# Shaping a minibinder for a Microscilla sensor-regulator

The target is a sensor-regulator from Microscilla, possibly a single domain of it. Its binding site combines a helical face with a neighbouring loop.

Target sequence: MMVIDDDDINCMIINELLKNWSLHTVFVNSAEEAIEKISQAPQSIDLVLMDIHLPNISGIEATQLLRQQYALTVPIIALTADAMKGTRTSMMEAGMDDVLLKPLKPTTFHQTVGYYIQQRLNDRKINTN

Starting 84-residue binder: MPRVFNIRRAMQAVLEEFEAAFSGRDFSEELRERFRRVANASPSEAEEDLEELIEALSARADDEDLAFIARLLRQVLERAKRQQ

Structure prediction before any mutation:
Amino acid sequence: MMVIDDDDINCMIINELLKNWSLHTVFVNSAEEAIEKISQAPQSIDLVLMDIHLPNISGIEATQLLRQQYALTVPIIALTADAMKGTRTSMMEAGMDDVLLKPLKPTTFHQTVGYYIQQRLNDRKINTN
Amino acid sequence: MPRVFNIRRAMQAVLEEFEAAFSGRDFSEELRERFRRVANASPSEAEEDLEELIEALSARADDEDLAFIARLLRQVLERAKRQQ
Repeated sequence: MMVIDDDDINCMIINELLKNWSLHTVFVNSAEEAIEKISQAPQSIDLVLMDIHLPNISGIEATQLLRQQYALTVPIIALTADAMKGTRTSMMEAGMDDVLLKPLKPTTFHQTVGYYIQQRLNDRKINTN
Repeated sequence: MPRVFNIRRAMQAVLEEFEAAFSGRDFSEELRERFRRVANASPSEAEEDLEELIEALSARADDEDLAFIARLLRQVLERAKRQQ
């Protein structure tokens, strides 16, 4: 999975939330770096956690680029401190699959991320069989 | 240039995670007060108080939520030591 967040503190928190999971996780600090890495190895990523507030290219803009120009189909979960429903609608229209609110609650984080990871694992088993 | 890790901001972020994880739960007011004291302390005072808080939370290691918070605090402590 890939985590896109320019805040080292948020990355620390997410890393500890994932500590006991058997997941290979890549942390990047910008949308530009994320797009570059995904474009080079799109099949290496099963899930994206995308912070909305990124320098230069926002998480919404990055999602639109990944969906439209790079044909990325994996789940993209937005990370935001903004609970406004208009913001959620904009994220979903950009191609995000779900939204997690900061501060990240362990139970909500694990339930949401676990659901999408399990769906990806089930899809891979079906496709290889 | 890489940003300097802000210890005070990190402590406030961990306090927010603590409050979110324990919202609506019956919880030790003593631990809450110790946490707030550490989050508001000066950097030199924060290190000793932070170590004590980590030890107190680690003694409760059978609680997965407390273990999570203790791991976050340990990460903050390690970063604070590297910046000295």

Initially, binder helix 1 meets target Asp7, Ile9, Ile13, Pro103 and Leu104, while helix 4 covers target Met12, Ile13, Glu16, Leu17 and Pro106. All structures and binding effects here are computed rather than measured. Each trial makes replacements in the running best binder.

## Trial 1: A20S+F68Q

Problem: Classify A20S+F68Q as a stronger, weaker or unchanged predicted binder.

Solution: Much weaker. Binder Ala20 originally rests against target Pro103, and binder Phe68 against target Glu16, Leu17 and Pro106. The variant cannot be placed reliably, perhaps because polar side chains suit these largely nonpolar patches poorly.

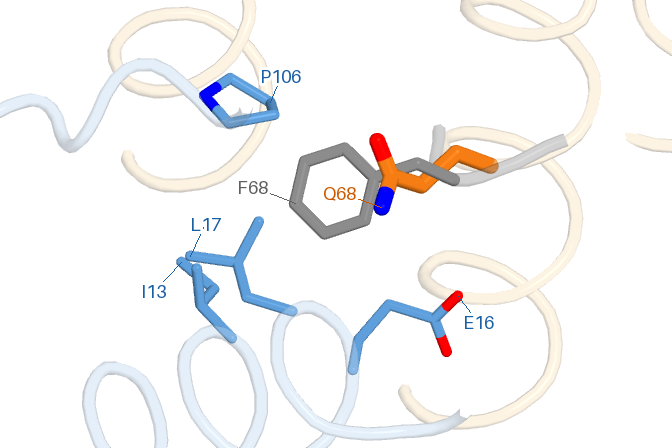
F68Q beside target Glu16, Leu17 and Pro106, with the old side chain gray, the new orange and target residues blue. Dashes in these pictures mark polar contacts in a single prediction; the text follows the consensus of the predictions, so the two can differ.

## Trial 2: M1S+A21V

Problem: Is M1S+A21V predicted to hold the target as well as before?

Solution: Yes, and even better, so it becomes the running best. Binder Val21 on helix 1 just reaches target Pro106, where alanine makes no lasting contact. Loop position 1 stays uninvolved, making valine the likelier contributor.

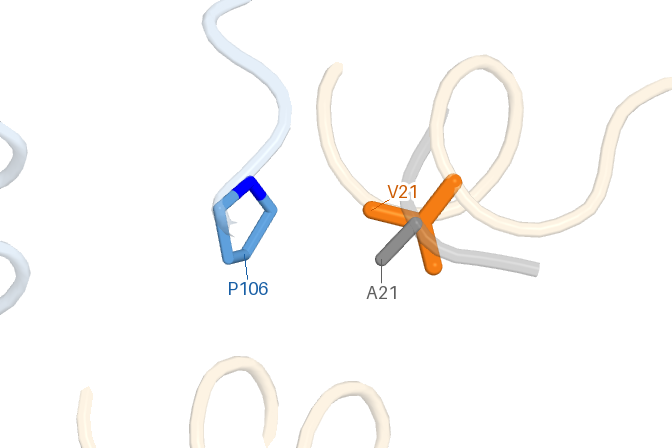
A21V beside target Pro106.

## Trial 3: E17Y+D62Q+R71G

Problem: Relative to the running best, is E17Y+D62Q+R71G modelled as tighter or looser?

Solution: Tighter, and all three replacements carry forward. On helix 1, binder Tyr17 keeps glutamate's packing against target Ile13 and Pro103 and its hydrogen bond to the Leu104 backbone. An uncharged ring plausibly suits that nonpolar setting. Binder Gly71 gives up a salt bridge to target Glu16, and loop position 62 stays outside the interface. No single replacement can be credited.

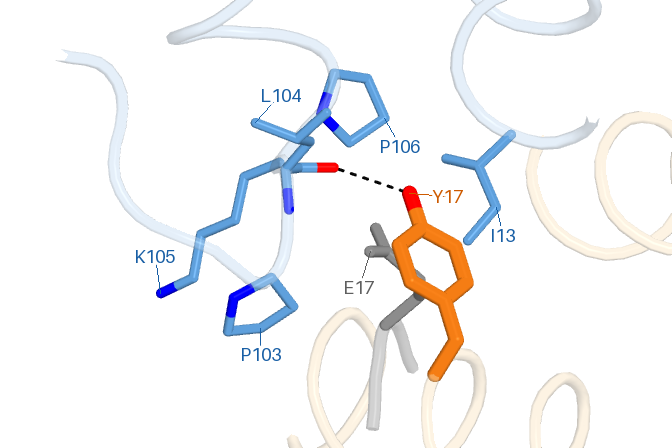
E17Y beside target Ile13, Pro103 and Leu104.

## Trial 4: F5H+A13L+V21I

Problem: Summarise the predicted binding consequence of F5H+A13L+V21I.

Solution: Reduced binding. Binder loop position 5 lets go of target Met12, binder Leu13 extends to target Ile13, and binder Ile21 trades target Pro103 and Lys105 for Pro106. The binder shifts, possibly to accommodate a bulkier helix 1.

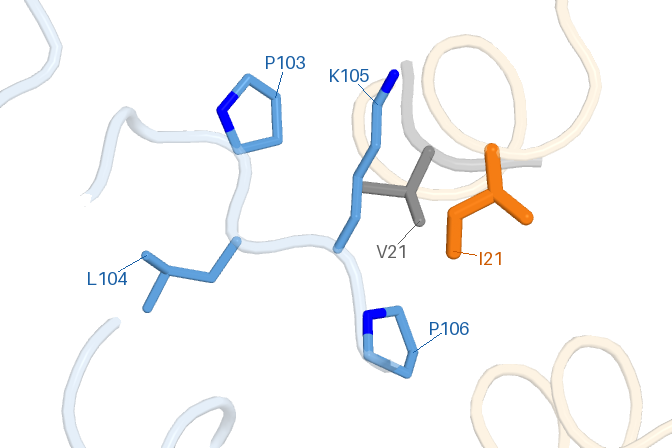
V21I beside target Pro103, Lys105 and Pro106.

## Trial 5: Y17W+L72N+Q75R

Problem: Does Y17W+L72N+Q75R push predicted affinity up or down?

Solution: Far down, with no dependable placement. In the running best, Leu72 covers target Met12 and Ile13, while binder Gln75 hydrogen-bonds to target Asn15, Glu16 and the Met12 backbone. Replacing both along with binder Tyr17 probably unsettles both contacting helices.

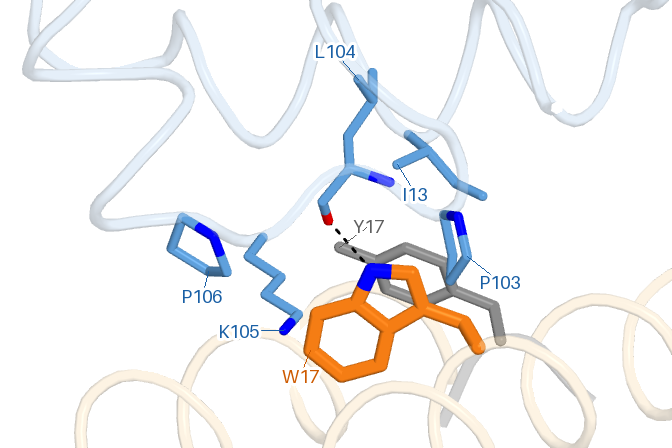
Y17W beside target Ile13, Pro103 and Leu104.

## Trial 6: Y17L+Q75Y+V76Y

Problem: Sort Y17L+Q75Y+V76Y by predicted binding: stronger, weaker or unchanged.

Solution: Much weaker, and its placement is uncertain. Binder Leu17 has no side-chain group to hydrogen-bond with target Leu104, and the tyrosines on helix 4 may crowd target Met12.

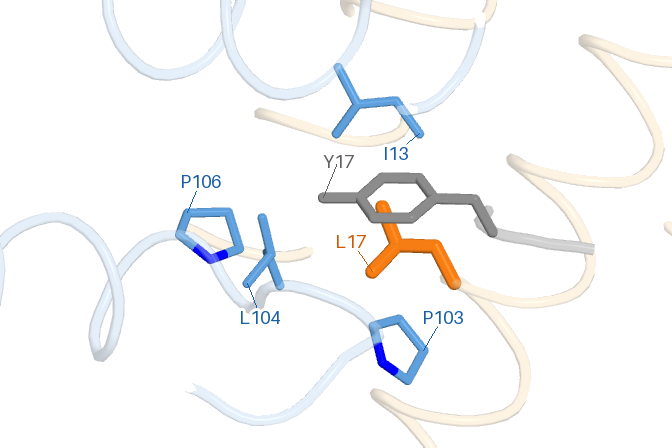
Y17L beside target Ile13, Pro103 and Leu104.

## Trial 7: Y17P+Q75T

Problem: Is Y17P+Q75T expected to hold on as well as before?

Solution: No, far less well. Binder Pro17 only grazes the target loop, losing the Leu104 hydrogen bond, and may distort helix 1. Binder Thr75 still meets target Met12 but lacks glutamine's hydrogen bonds.

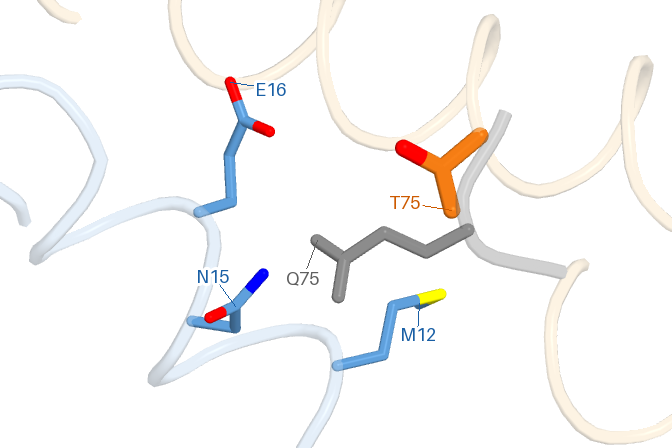
Q75T beside target Met12, Asn15 and Glu16.

## Trial 8: S1A+F5L+R79M

Problem: Is S1A+F5L+R79M a tighter or looser predicted binder than the running best?

Solution: Looser. On helix 4, binder Met79 retains contact with target Met12 but loses arginine's salt bridge to target Asp8. Binder Leu5 only brushes the methionine that phenylalanine covers. Either loss could matter, while position 1 remains uninvolved.

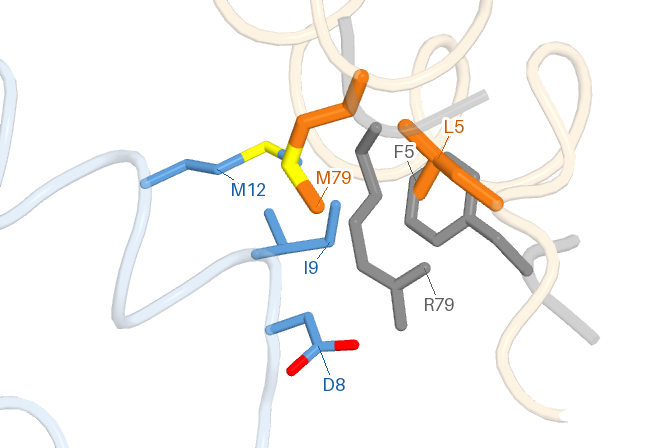
R79M and F5L beside target Asp8, Ile9 and Met12.

## Trial 9: A13S+V14I+F68I

Problem: What is the computed consequence of A13S+V14I+F68I?

Solution: Essentially unaltered binding, so the running best stays. Binder Ser13 still meets target Ile9, while binder Ile14 loses a marginal contact there. Binder Ile68 exchanges target Glu16 and Leu17 for Pro106, suggesting that a ring is dispensable here.

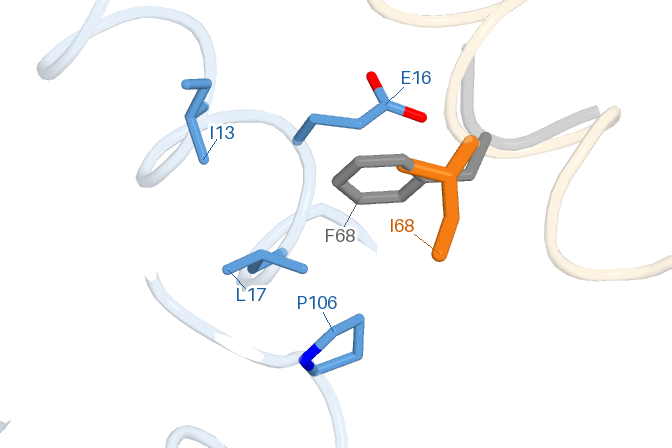
F68I beside target Glu16, Leu17 and Pro106.

## Trial 10: A13V+Y17F+R79M

Problem: Which way does A13V+Y17F+R79M move predicted affinity?

Solution: Sharply down. Lacking the hydroxyl, binder Phe17 loses the bond to target Leu104 and trades target Ile13 for Pro106. Binder Met79 leaves target Asp8 and Met12, while binder Val13 stays on target Ile9. The lost polar interactions are plausible causes.

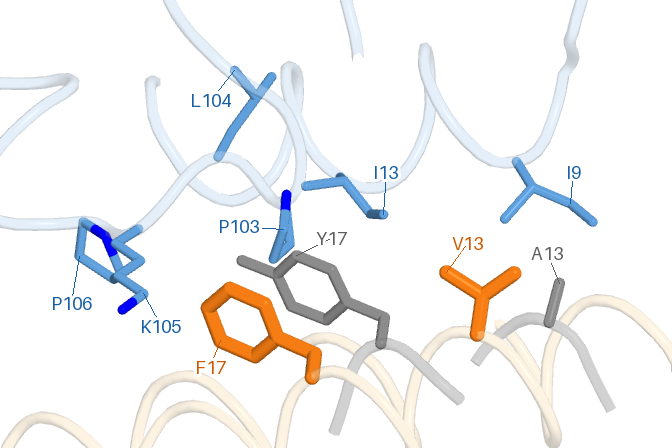
Y17F and A13V beside target Ile9, Ile13, Pro103 and Leu104.

## Trial 11: F5H+L72A+R79Q

Problem: Is predicted binding stronger, weaker or unchanged with F5H+L72A+R79Q?

Solution: Much weaker. Binder Ala72 falls short of target Met12 and Ile13, binder His5 leaves target Met12, and binder Gln79 loses the salt bridge to target Asp8. Poorer hydrophobic cover and lost charge pairing probably add up.

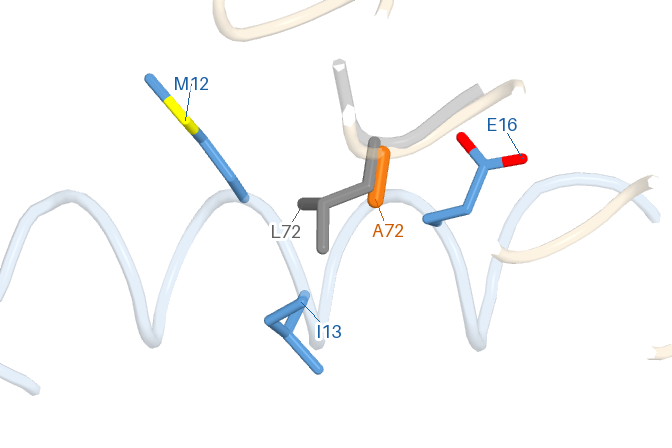
L72A beside target Met12, Ile13 and Glu16.

## Trial 12: D65N+V76I

Problem: Does the modelled D65N+V76I variant hold the target as well as before?

Solution: Yes, and better, making it the running best. On helix 4, Val76 only skims target Ile9 and Met12, whereas the longer isoleucine settles against that Ile9. Binder position 65 makes no lasting contact either way, so added hydrophobic packing is the likelier explanation.

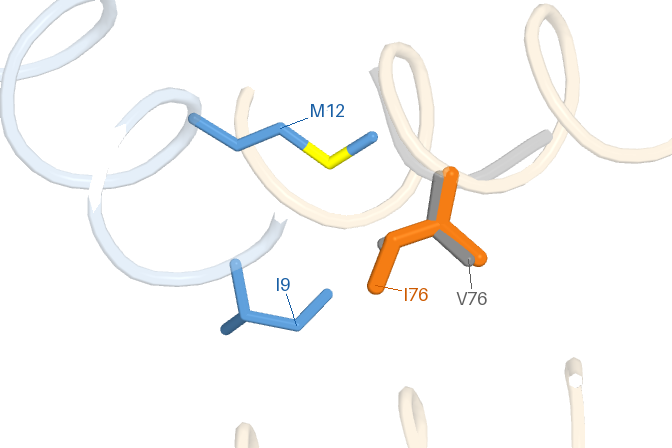
V76I beside target Ile9 and Met12.

## Trial 13: Y17S+Q75T

Problem: Against the running best, is Y17S+Q75T predicted to be tighter or looser?

Solution: Far looser. Binder Ser17 loses target Pro103 and Leu104 and scarcely reaches Ile13, while binder Thr75 forfeits glutamine's hydrogen bonds. Both side chains appear too short.

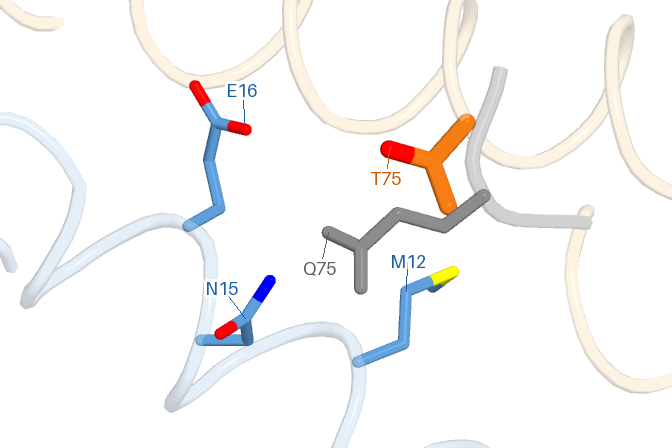
Q75T beside target Met12, Asn15 and Glu16.

## Trial 14: S28A+Q75T

Problem: Summarise the expected effect of S28A+Q75T.

Solution: Reduced binding. Binder loop position 28 lies outside the interface, which points to Thr75 and its missing hydrogen bonds to target Met12, Asn15 and Glu16. The drop is milder than in trials 7 and 13, suggesting that losing binder Tyr17 carries its own cost.

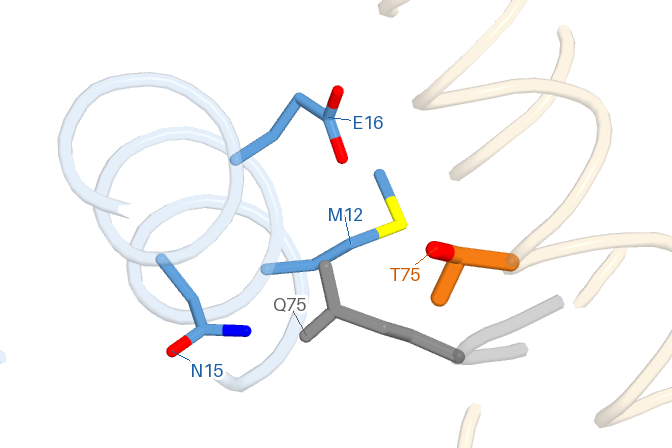
Q75T beside target Met12, Asn15 and Glu16.

## Trial 15: V21A+G71K+L72Q

Problem: In your opinion, does V21A+G71K+L72Q raise or lower predicted affinity?

Solution: It lowers it greatly, leaving no trustworthy placement. Binder Ala21 probably cannot match valine's reach to target Pro103 and Lys105, and binder Gln72 would put a polar group against target Met12 and Ile13. The part played by binder Lys71 is unclear.

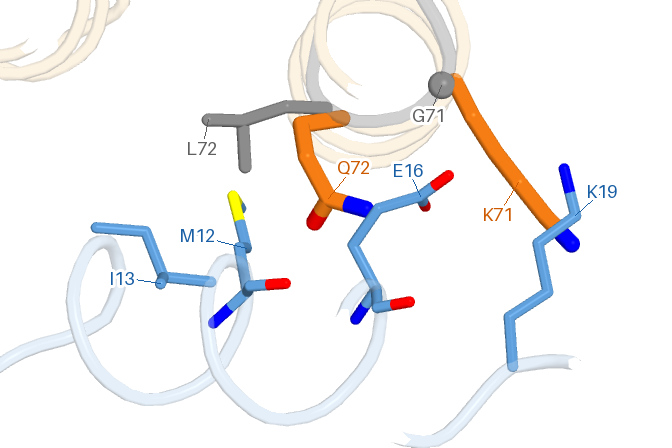
L72Q and G71K, overlaid on the earlier design's pose, beside target Met12, Ile13, Glu16 and Lys19.

## Trial 16: F68L+L72F

Problem: Classify F68L+L72F as a stronger, weaker or unchanged predicted binder.

Solution: Much weaker. Both positions keep their target partners, so the contacts explain little, although binder Ala10 loses target Ile9. Since trial 9 tolerates isoleucine at binder position 68, an ill-fitting Phe72 is a reasonable suspect.

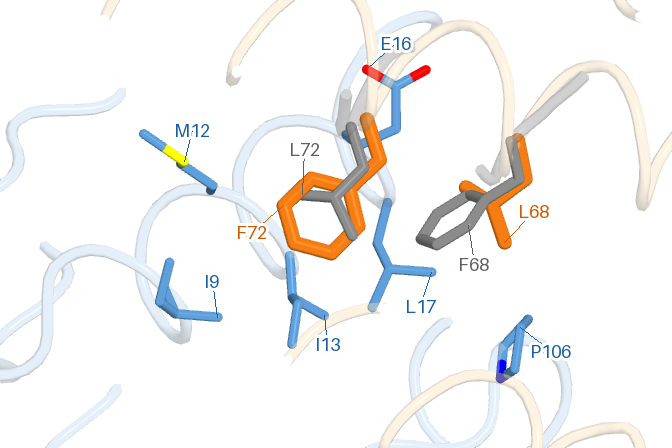
L72F and F68L beside target Met12, Ile13, Glu16 and Leu17.

## What this target wants from a binder

The overall best comes from trial 12 and carries M1S+E17Y+A21V+D62Q+D65N+R71G+V76I. Its interface is confidently modelled, and it is predicted to bind far better than the starting design.

Final sequence: SPRVFNIRRAMQAVLEYFEAVFSGRDFSEELRERFRRVANASPSEAEEDLEELIEALSARAQDENLAFIAGLLRQILERAKRQQ

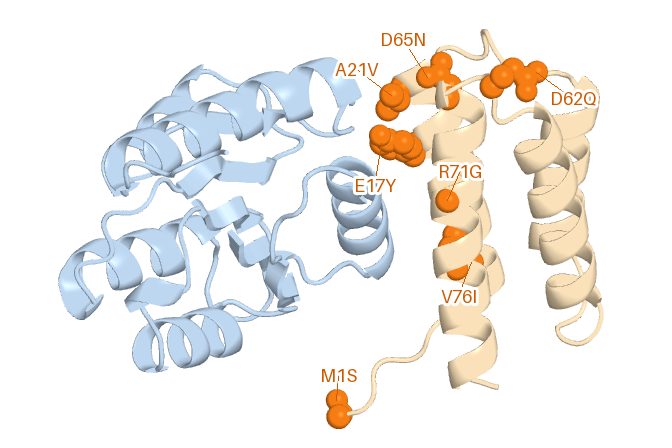
The final complex, with the target pale blue, the binder pale orange and side chains that differ from the start as orange spheres.

On binder helix 1, the predictions favor Tyr17, which combines nonpolar packing with a hydrogen bond to the target Leu104 backbone, and a modest hydrophobe, Val21, against target Pro103 and Lys105. Target Ile9, Met12 and Ile13 call for hydrophobic cover from binder Phe5, Leu72 and Ile76. Beside that patch, the predictions favor long polar side chains: binder Gln75 for hydrogen bonds and Arg79 for pairing with target Asp8. Binder position 68 appears to accept phenylalanine or isoleucine.

Judging from combined replacements, the predictions disfavor giving up binder Phe5, Tyr17, Gln75 or Arg79, making position 68 polar, or making position 72 smaller, polar or aromatic.